# Edits to a minibinder against a GH32 C-terminal domain-containing protein

The binder covered a surface formed mainly by two β-strands, one near each end of the target chain, where exposed backbone and hydrophobic side chains lay among lysines and arginines. The target was a GH32 C-terminal domain-containing protein from Sellimonas sp., and the 63-residue binder met it chiefly through its own strands 1 and 6. All structures and binding effects here were computed, not measured.

Target sequence: MESGKLEWGKIFLGKKTVRLTVDKISPDGWMLFAGQPDNEAVFSVKENRAELSFLTKTGGASACGGGREKRTGILAGSVKEVEILIDSSIMEIFINGGEMVFTTRIYLQEKERELRASRTGQMRLGVL

Starting binder sequence: GFVEVEIEFNPNGEITAKSENRSVEIADVTITIEDGKRIKRAKVILRREGEPEIVIPIINILN

The predicted pose of the binder on its target:
Amino acid sequence: MESGKLEWGKIFLGKKTVRLTVDKISPDGWMLFAGQPDNEAVFSVKENRAELSFLTKTGGASACGGGREKRTGILAGSVKEVEILIDSSIMEIFINGGEMVFTTRIYLQEKERELRASRTGQMRLGVL
Amino acid sequence: GFVEVEIEFNPNGEITAKSENRSVEIADVTITIEDGKRIKRAKVILRREGEPEIVIPIINILN
């Protein structure tokens, strides 16, 4: 997935706890960036594959990951729905109603709590 | 509980949003050109009588 062509735009979270749900995901896949370009979690799905990474574009490790490694998962069928819950220090990603779940700490200052997502799915935001 | 809003970042640069339980306003809209890209900044404001506003700053980036 080409990030520059597929980025939707930004949502600024501040201190909010949010739930982001995306469905109707394009065959091209869907990407989410949580944080800022040099300090971010990167989540992507395409077909039956999901990936969570804390690496920057240049291969450096984002501080927000706290040294955590990339995680990859293969689902039985195509990814159809992703639900992401983000509070102050935890991000939980539920794929296909919980068939696969990624849970991680994420260390972002309030001003760094930004979401950027590709335009390749239909997005609904819940704010607590 | 969670207050739900569906936000659409249209490829033409428009931002639309709707919520079943609150009125939605797209406010404080500015448009700038940065590095050849059109940048629309706005706030999504969710309102319901008797409750505080919820303000969500957003940006839609255009080619």
């Amino acid at each position: 997935m080409e990030s520059g062509k597929l980025e939707w735009g930004k949502i600024f979270l501040g201190k909010k706890t949010v739930r982001l749900t995306v469905d109707k995901i394009s065959p091209d896949g869907w990407m989410l960036f949580a944080g800022q370009p040099d300090n971010e979690a990167v989540f992507s799905v395409k077909e039956n594959r999901a990936e969570l990474s804390f690496l920057t574009k240049t291969g450096g490790a984002s501080a927000c990951g706290g040294g955590r490694e990339k995680r990859t998962g293969i689902l039985a069928g195509s990814v159809k729905e992703v639900e992401i819950l983000i509070d102050s220090s935890i991000m939980e990603i539920f794929i296909n109603g919980g068939e696969m779940v990624f849970t991680t700490r994420i260390y972002l200052q309030e001003k760094e709590r930004e979401l950027r997502a590709s335009r390749t799915g239909q997005m609904r935001l819940g704010v607590l | 509980g969670f207050v739900e809003v569906e936000i659409e970042f249209n490829p033409n640069g428009e931002i639309t949003a709707k919520s079943e339980n609150r009125s939605v306003e797209i406010a404080d809209v500015t448009i700038t050109i940065e590095d050849g890209k059109r940048i629309k900044r706005a706030k999504v404001i969710l309102r319901r009588e008797g409750e505080p506003e919820i303000v969500i700053p957003i940006i839609n980036i255009l080619n």

Each variant was made from the parent sequence, meaning the best design at that point, and compared with it. Residues belong to the binder unless marked as the target's.

## V3A and V29P

Together, V3A and V29P probably made a better binder. Ala3, in strand 1, kept valine's backbone hydrogen bond with target Val127, and loop position 29 had no lasting target contact before or after. Phe2 lost its contact with target Leu85. These contacts did not explain the gain. Both edits were carried forward.

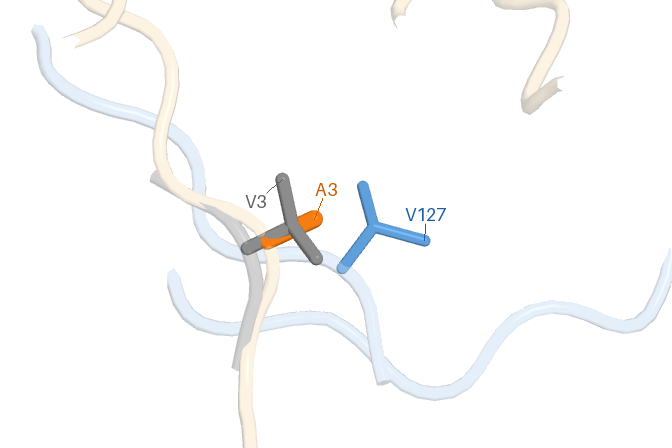
V3A beside target Val127, with the old side chain in gray, the new one in orange and the target in blue. In every panel, a dashed line is a polar contact in that particular model; only those that persist from model to model count as bonds in the text.

## I7W and I58L

With I7W and I58L, predicted binding moved sharply downward. Ile7 had paired its backbone with target Met123, while Ile58, in strand 6, had rested against target Ile11. The variant could not be placed reliably on the target. Bulky tryptophan may have disrupted strand pairing, but its effect was not isolated.

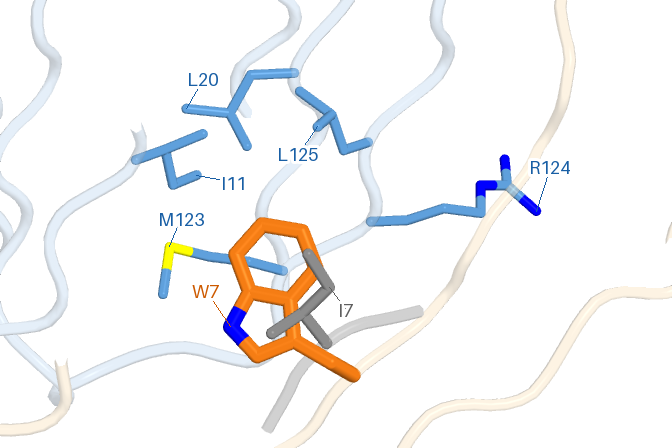
I7W with target Ile11, Met123 and Leu125.

## F9L and I61Q

The affinity of the F9L and I61Q variant probably sank below that of the parent sequence. Phe9, in strand 1, had nestled among target Gly9, Ile11, Arg119 and Met123; leucine no longer reached target Ile11. Gln61 kept the backbone bonds to target Trp8 and Arg119 and added packing and a hydrogen bond with that tryptophan. Neither edit was kept.

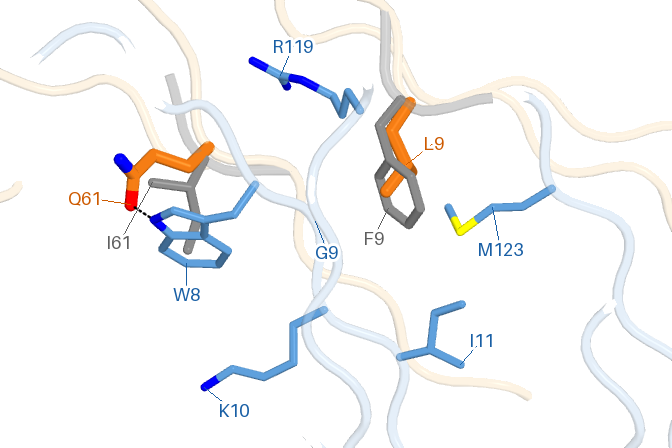
F9L and I61Q with target Trp8, Ile11, Arg119 and Met123.

## F9L

The F9L variant was predicted to bind the target worse. Leu9 still touched target Gly9 and Met123 but lost target Ile11 and Arg119, and a new contact between Ile7 and target Leu125 did not compensate. The broad aromatic ring probably filled this site better.

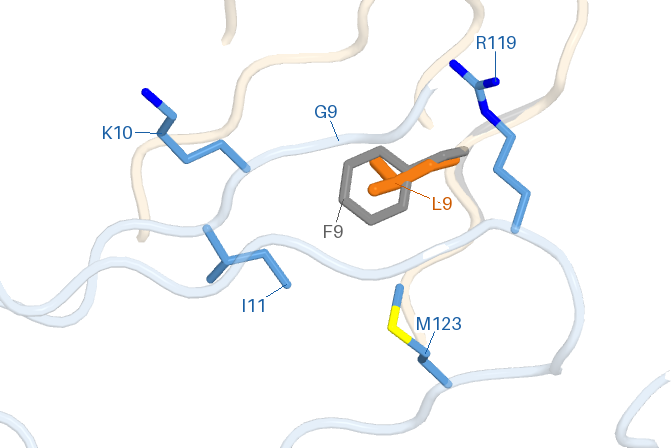
F9L among target Gly9, Ile11, Arg119 and Met123.

## F2P and A3D

Computation gave weaker binding for F2P with A3D. Phe2, in a loop, had lain across target Val18, Arg19 and Gly126 through Leu128, whereas proline held none of them. Asp3 lost the backbone bond with target Val127 and only grazed that area. Both new residues are poor strand formers, so either could have frayed this end of the pairing.

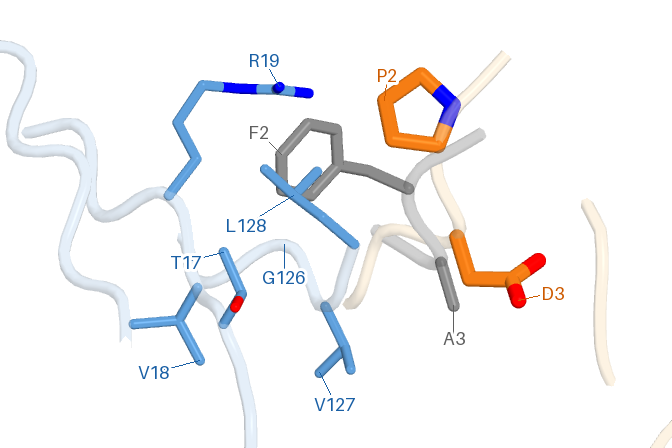
F2P and A3D near target Val18, Arg19, Val127 and Leu128.

## I7S

Incorporating I7S was expected to reduce affinity greatly. Ile7's backbone had bonded to target Met123, but with serine no dependable binding arrangement emerged. Serine can form the same bond, so the branched, hydrophobic isoleucine probably helped hold the strand in position.

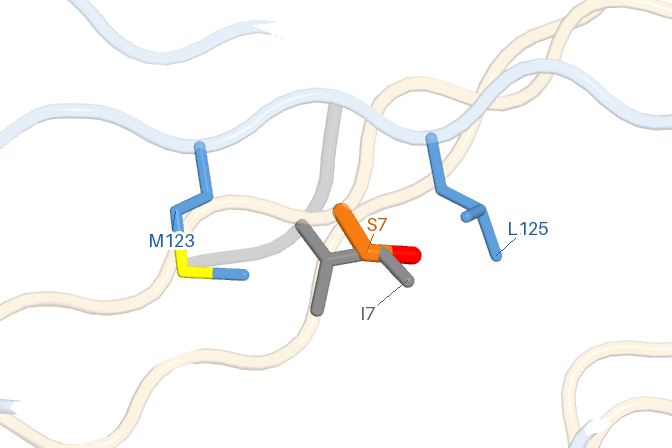
I7S beside target Met123 and Leu125.

## E6W and I58K

E6W with I58K probably made a far worse binder. Glu6, in strand 1, had hydrogen-bonded to target Gln122, and Ile58 had touched target Ile11. The variant's position on the target was uncertain. Losing a polar partner or putting a charge into a hydrophobic contact could each have been responsible.

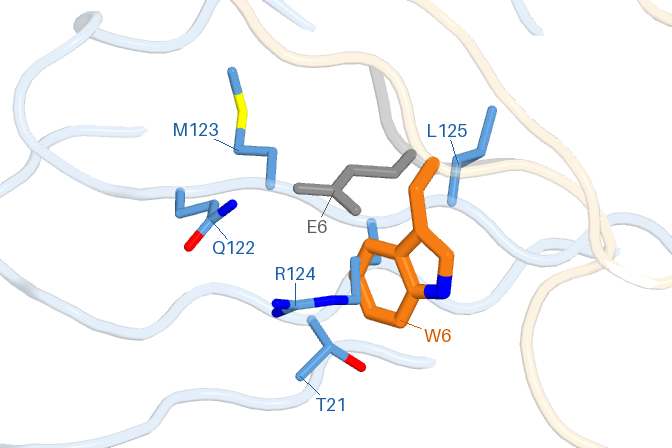
E6W, laid onto the earlier design's pose, near target Gln122 and Arg124.

## F2I and P11K

With F2I and P11K, predicted binding moved upward. Ile2 kept contact with target Gly126 and Leu128 while giving up phenylalanine's other partners. Lys11, in a loop, only brushed target Glu7 and Arg119, as proline had. The smaller footprint offered no clear reason for the gain, and both edits entered the parent sequence.

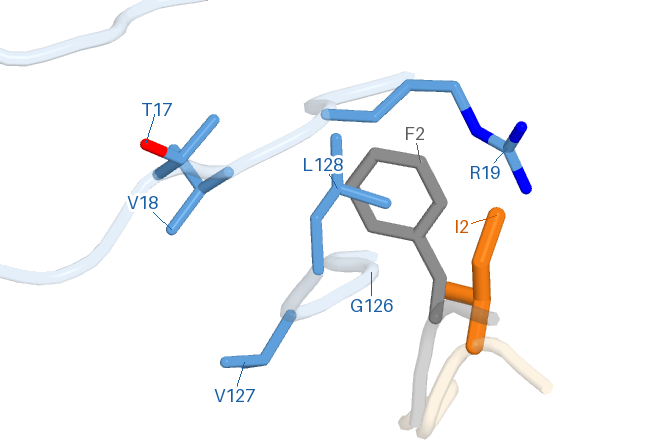
F2I with target Val18, Arg19, Gly126 and Leu128.

## E4Y

The E4Y variant's affinity probably stayed level with that of the parent sequence. In strand 1, Glu4's salt bridge with target Arg19 became a hydrogen bond, and the tyrosine leaned on target Arg124 and Gly126. Glu6, Phe9 and Ile56 each lost some packing, perhaps offsetting the new contacts. Glu4 was retained.

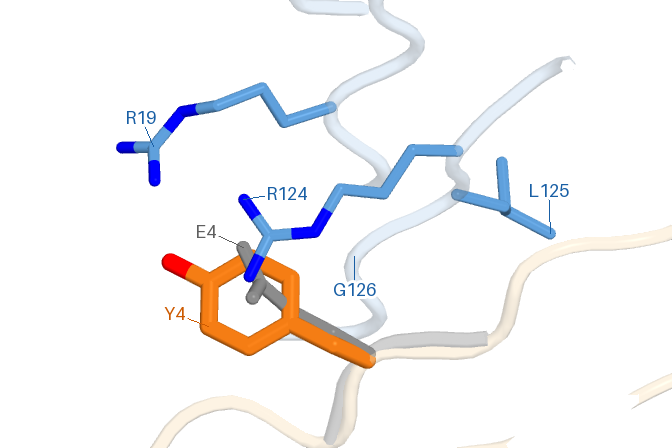
E4Y with target Arg19, Arg124 and Gly126.

## I59R

The I59R variant bound the target worse in the prediction. Like isoleucine, Arg59 in strand 6 paired with the backbone of target Lys10 and lay against that residue and target Phe12. However, it brought a positive charge close to the lysine, probably causing repulsion. Ile61 also lost its backbone bond with target Trp8.

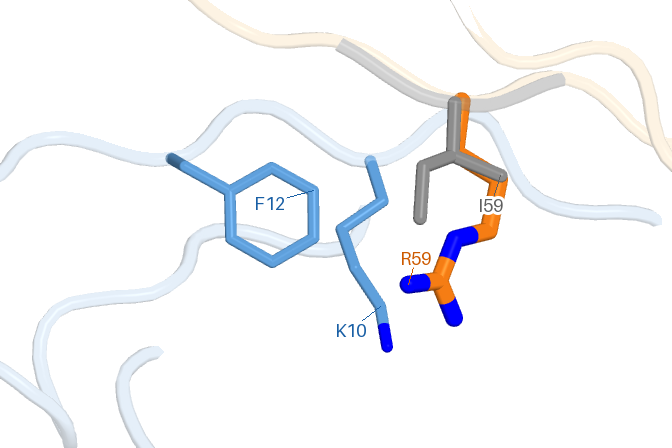
I59R beside target Lys10 and Phe12.

## F9T and K11Q

Much weaker binding was computed for F9T with K11Q, and the complex had no trustworthy geometry. Phe9 had bridged both target strands, while Lys11 had only skimmed target Glu7 and Arg119. Replacing the ring with a small, polar threonine was the likelier cause, though the edits were not separated.

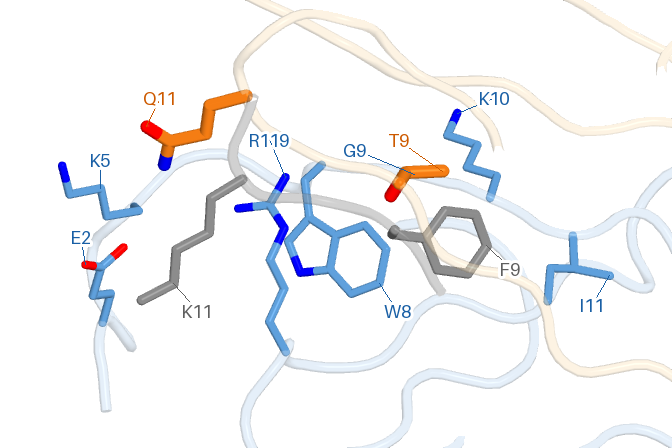
F9T and K11Q near target Trp8, Gly9, Ile11 and Arg119.

## I2K and K11F

Incorporating I2K and K11F was predicted to cut affinity steeply. Lys2 lost isoleucine's close fit against target Gly126 and Leu128. Phe11 gained a backbone hydrogen bond to target Arg119 and packing against target Arg119, Gly121 and Gln122. Meanwhile, Glu6 let go of target Gln122, and Ile7 of target Met123, suggesting that the new contacts came at the expense of strand alignment.

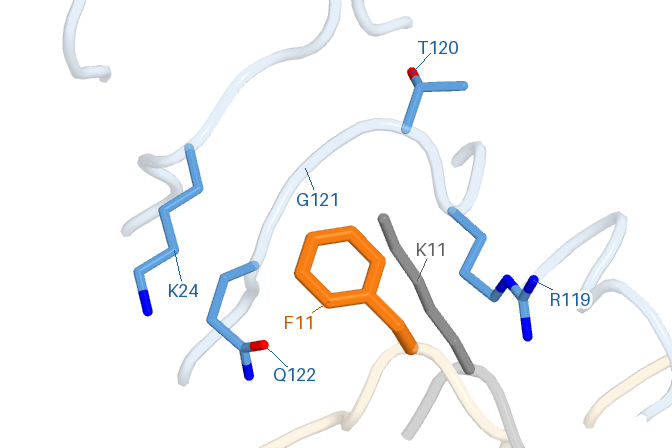
K11F near target Arg119, Gly121 and Gln122, with the old binder laid onto the new pose.

## E8N

E8N probably made a better binder. Glu8, in strand 1, had lacked a stable partner, whereas Asn8 hydrogen-bonded to target Gln122. Ile61 also gained contact with target Lys10. The shorter, neutral amide, able to both donate and accept hydrogen bonds, plausibly suited the glutamine better. The edit was carried forward.

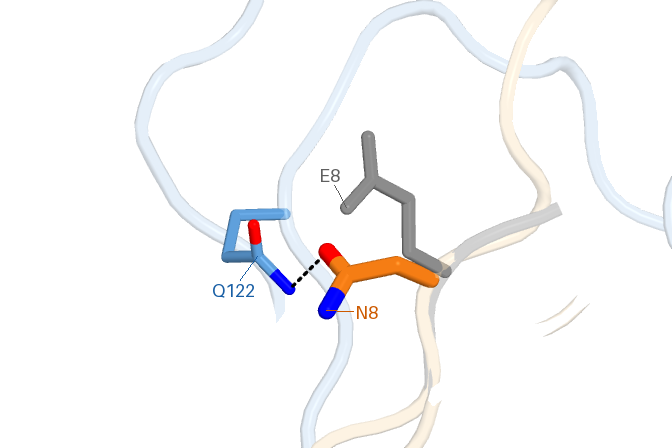
E8N beside target Gln122.

## I2K and E6S

With I2K and E6S, modelled binding moved far downward. Lys2 held target Leu128 but lost target Gly126. Glu6 had formed a hydrogen bond with target Gln122 and a salt bridge with target Arg124; the short, uncharged serine made neither. Asn8 also lost its bond, and Phe9 and Ile61 left target Lys10. Either edit could have contributed.

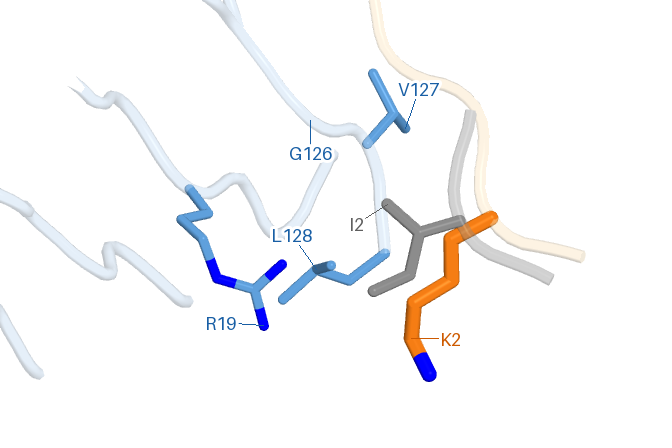
I2K with target Gly126, Val127 and Leu128.

## N60P

The N60P variant's affinity probably fell below that of the parent sequence. Asn60, in strand 6, had hydrogen-bonded to target Arg119, while proline made only glancing contact with target Gly9. Ile7 and Asn8 lost their hydrogen bonds to the target too, so proline's constrained backbone may have shifted the wider interface.

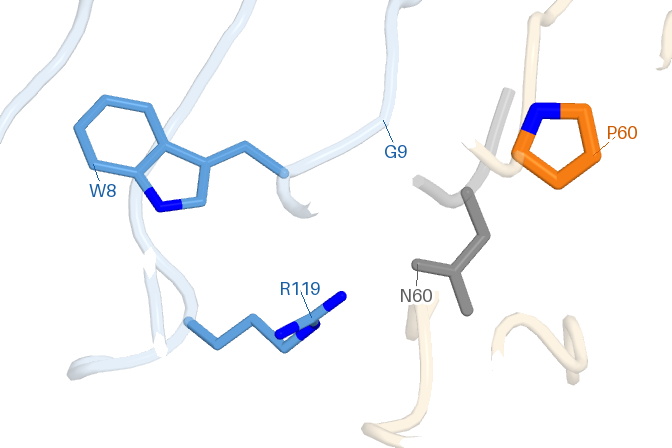
N60P with target Trp8, Gly9 and Arg119.

## F9L and I58L

The F9L and I58L variant was predicted to bind far worse. Leu9 touched target Trp8, Gly9 and Ile11 but lost target Lys10, Arg119 and Met123. Leu58 preserved the contact with target Ile11, yet Ile7, Asn8 and Ile56 lost their partners. The drop exceeded that for F9L alone, but the parent sequence had changed, leaving the share of I58L uncertain.

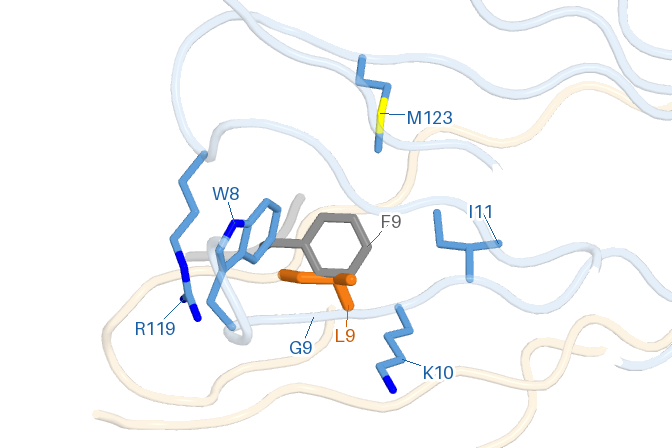
F9L among target Trp8, Lys10, Ile11, Arg119 and Met123.

## The final design

The best design carried F2I, V3A, E8N, P11K and V29P. It was predicted to bind far better than the start, with a confidently modelled interface.

Final binder sequence: GIAEVEINFNKNGEITAKSENRSVEIADPTITIEDGKRIKRAKVILRREGEPEIVIPIINILN

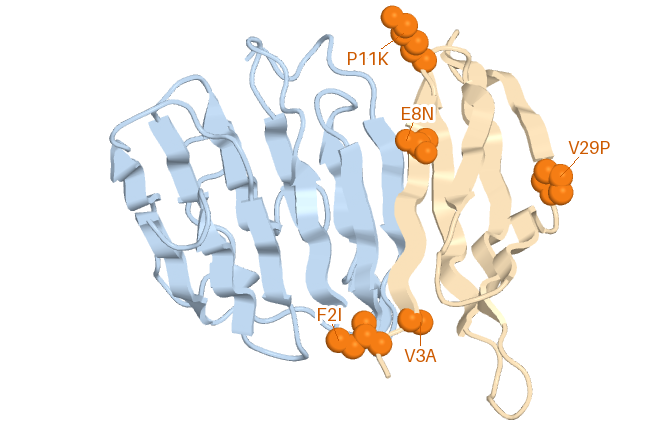
The whole final complex, with the target pale blue, the binder pale orange and side chains that differ from the start as orange spheres.

## What the predictions favored

The predictions favored two well-paired strands: binder positions 3, 5 and 7 bonded to the backbone of target Val127, Leu125 and Met123, and positions 57, 59 and 61 to that of target Phe12, Lys10 and Trp8. Single edits supported isoleucine at 7, aromatic phenylalanine at 9 and uncharged, hydrophobic isoleucine at 59. The best design also had isoleucines at 2 and 58 and a small alanine at 3, positions changed only in pairs.

Polar side chains were favored where they had partners: Asn8 with target Gln122, Asn60 with target Arg119 and, less certainly, Glu6 with target Gln122 and Arg124. Position 4 accepted glutamate or tyrosine.

The predictions argued against serine at 7, a smaller side chain at 9, positive charge at 59 and proline at 60. Paired edits also cast doubt on lysine at 2 or 58, proline at 2, aspartate at 3 and tryptophan at 6 or 7. Added contacts were a poor trade when strand pairing was lost with them.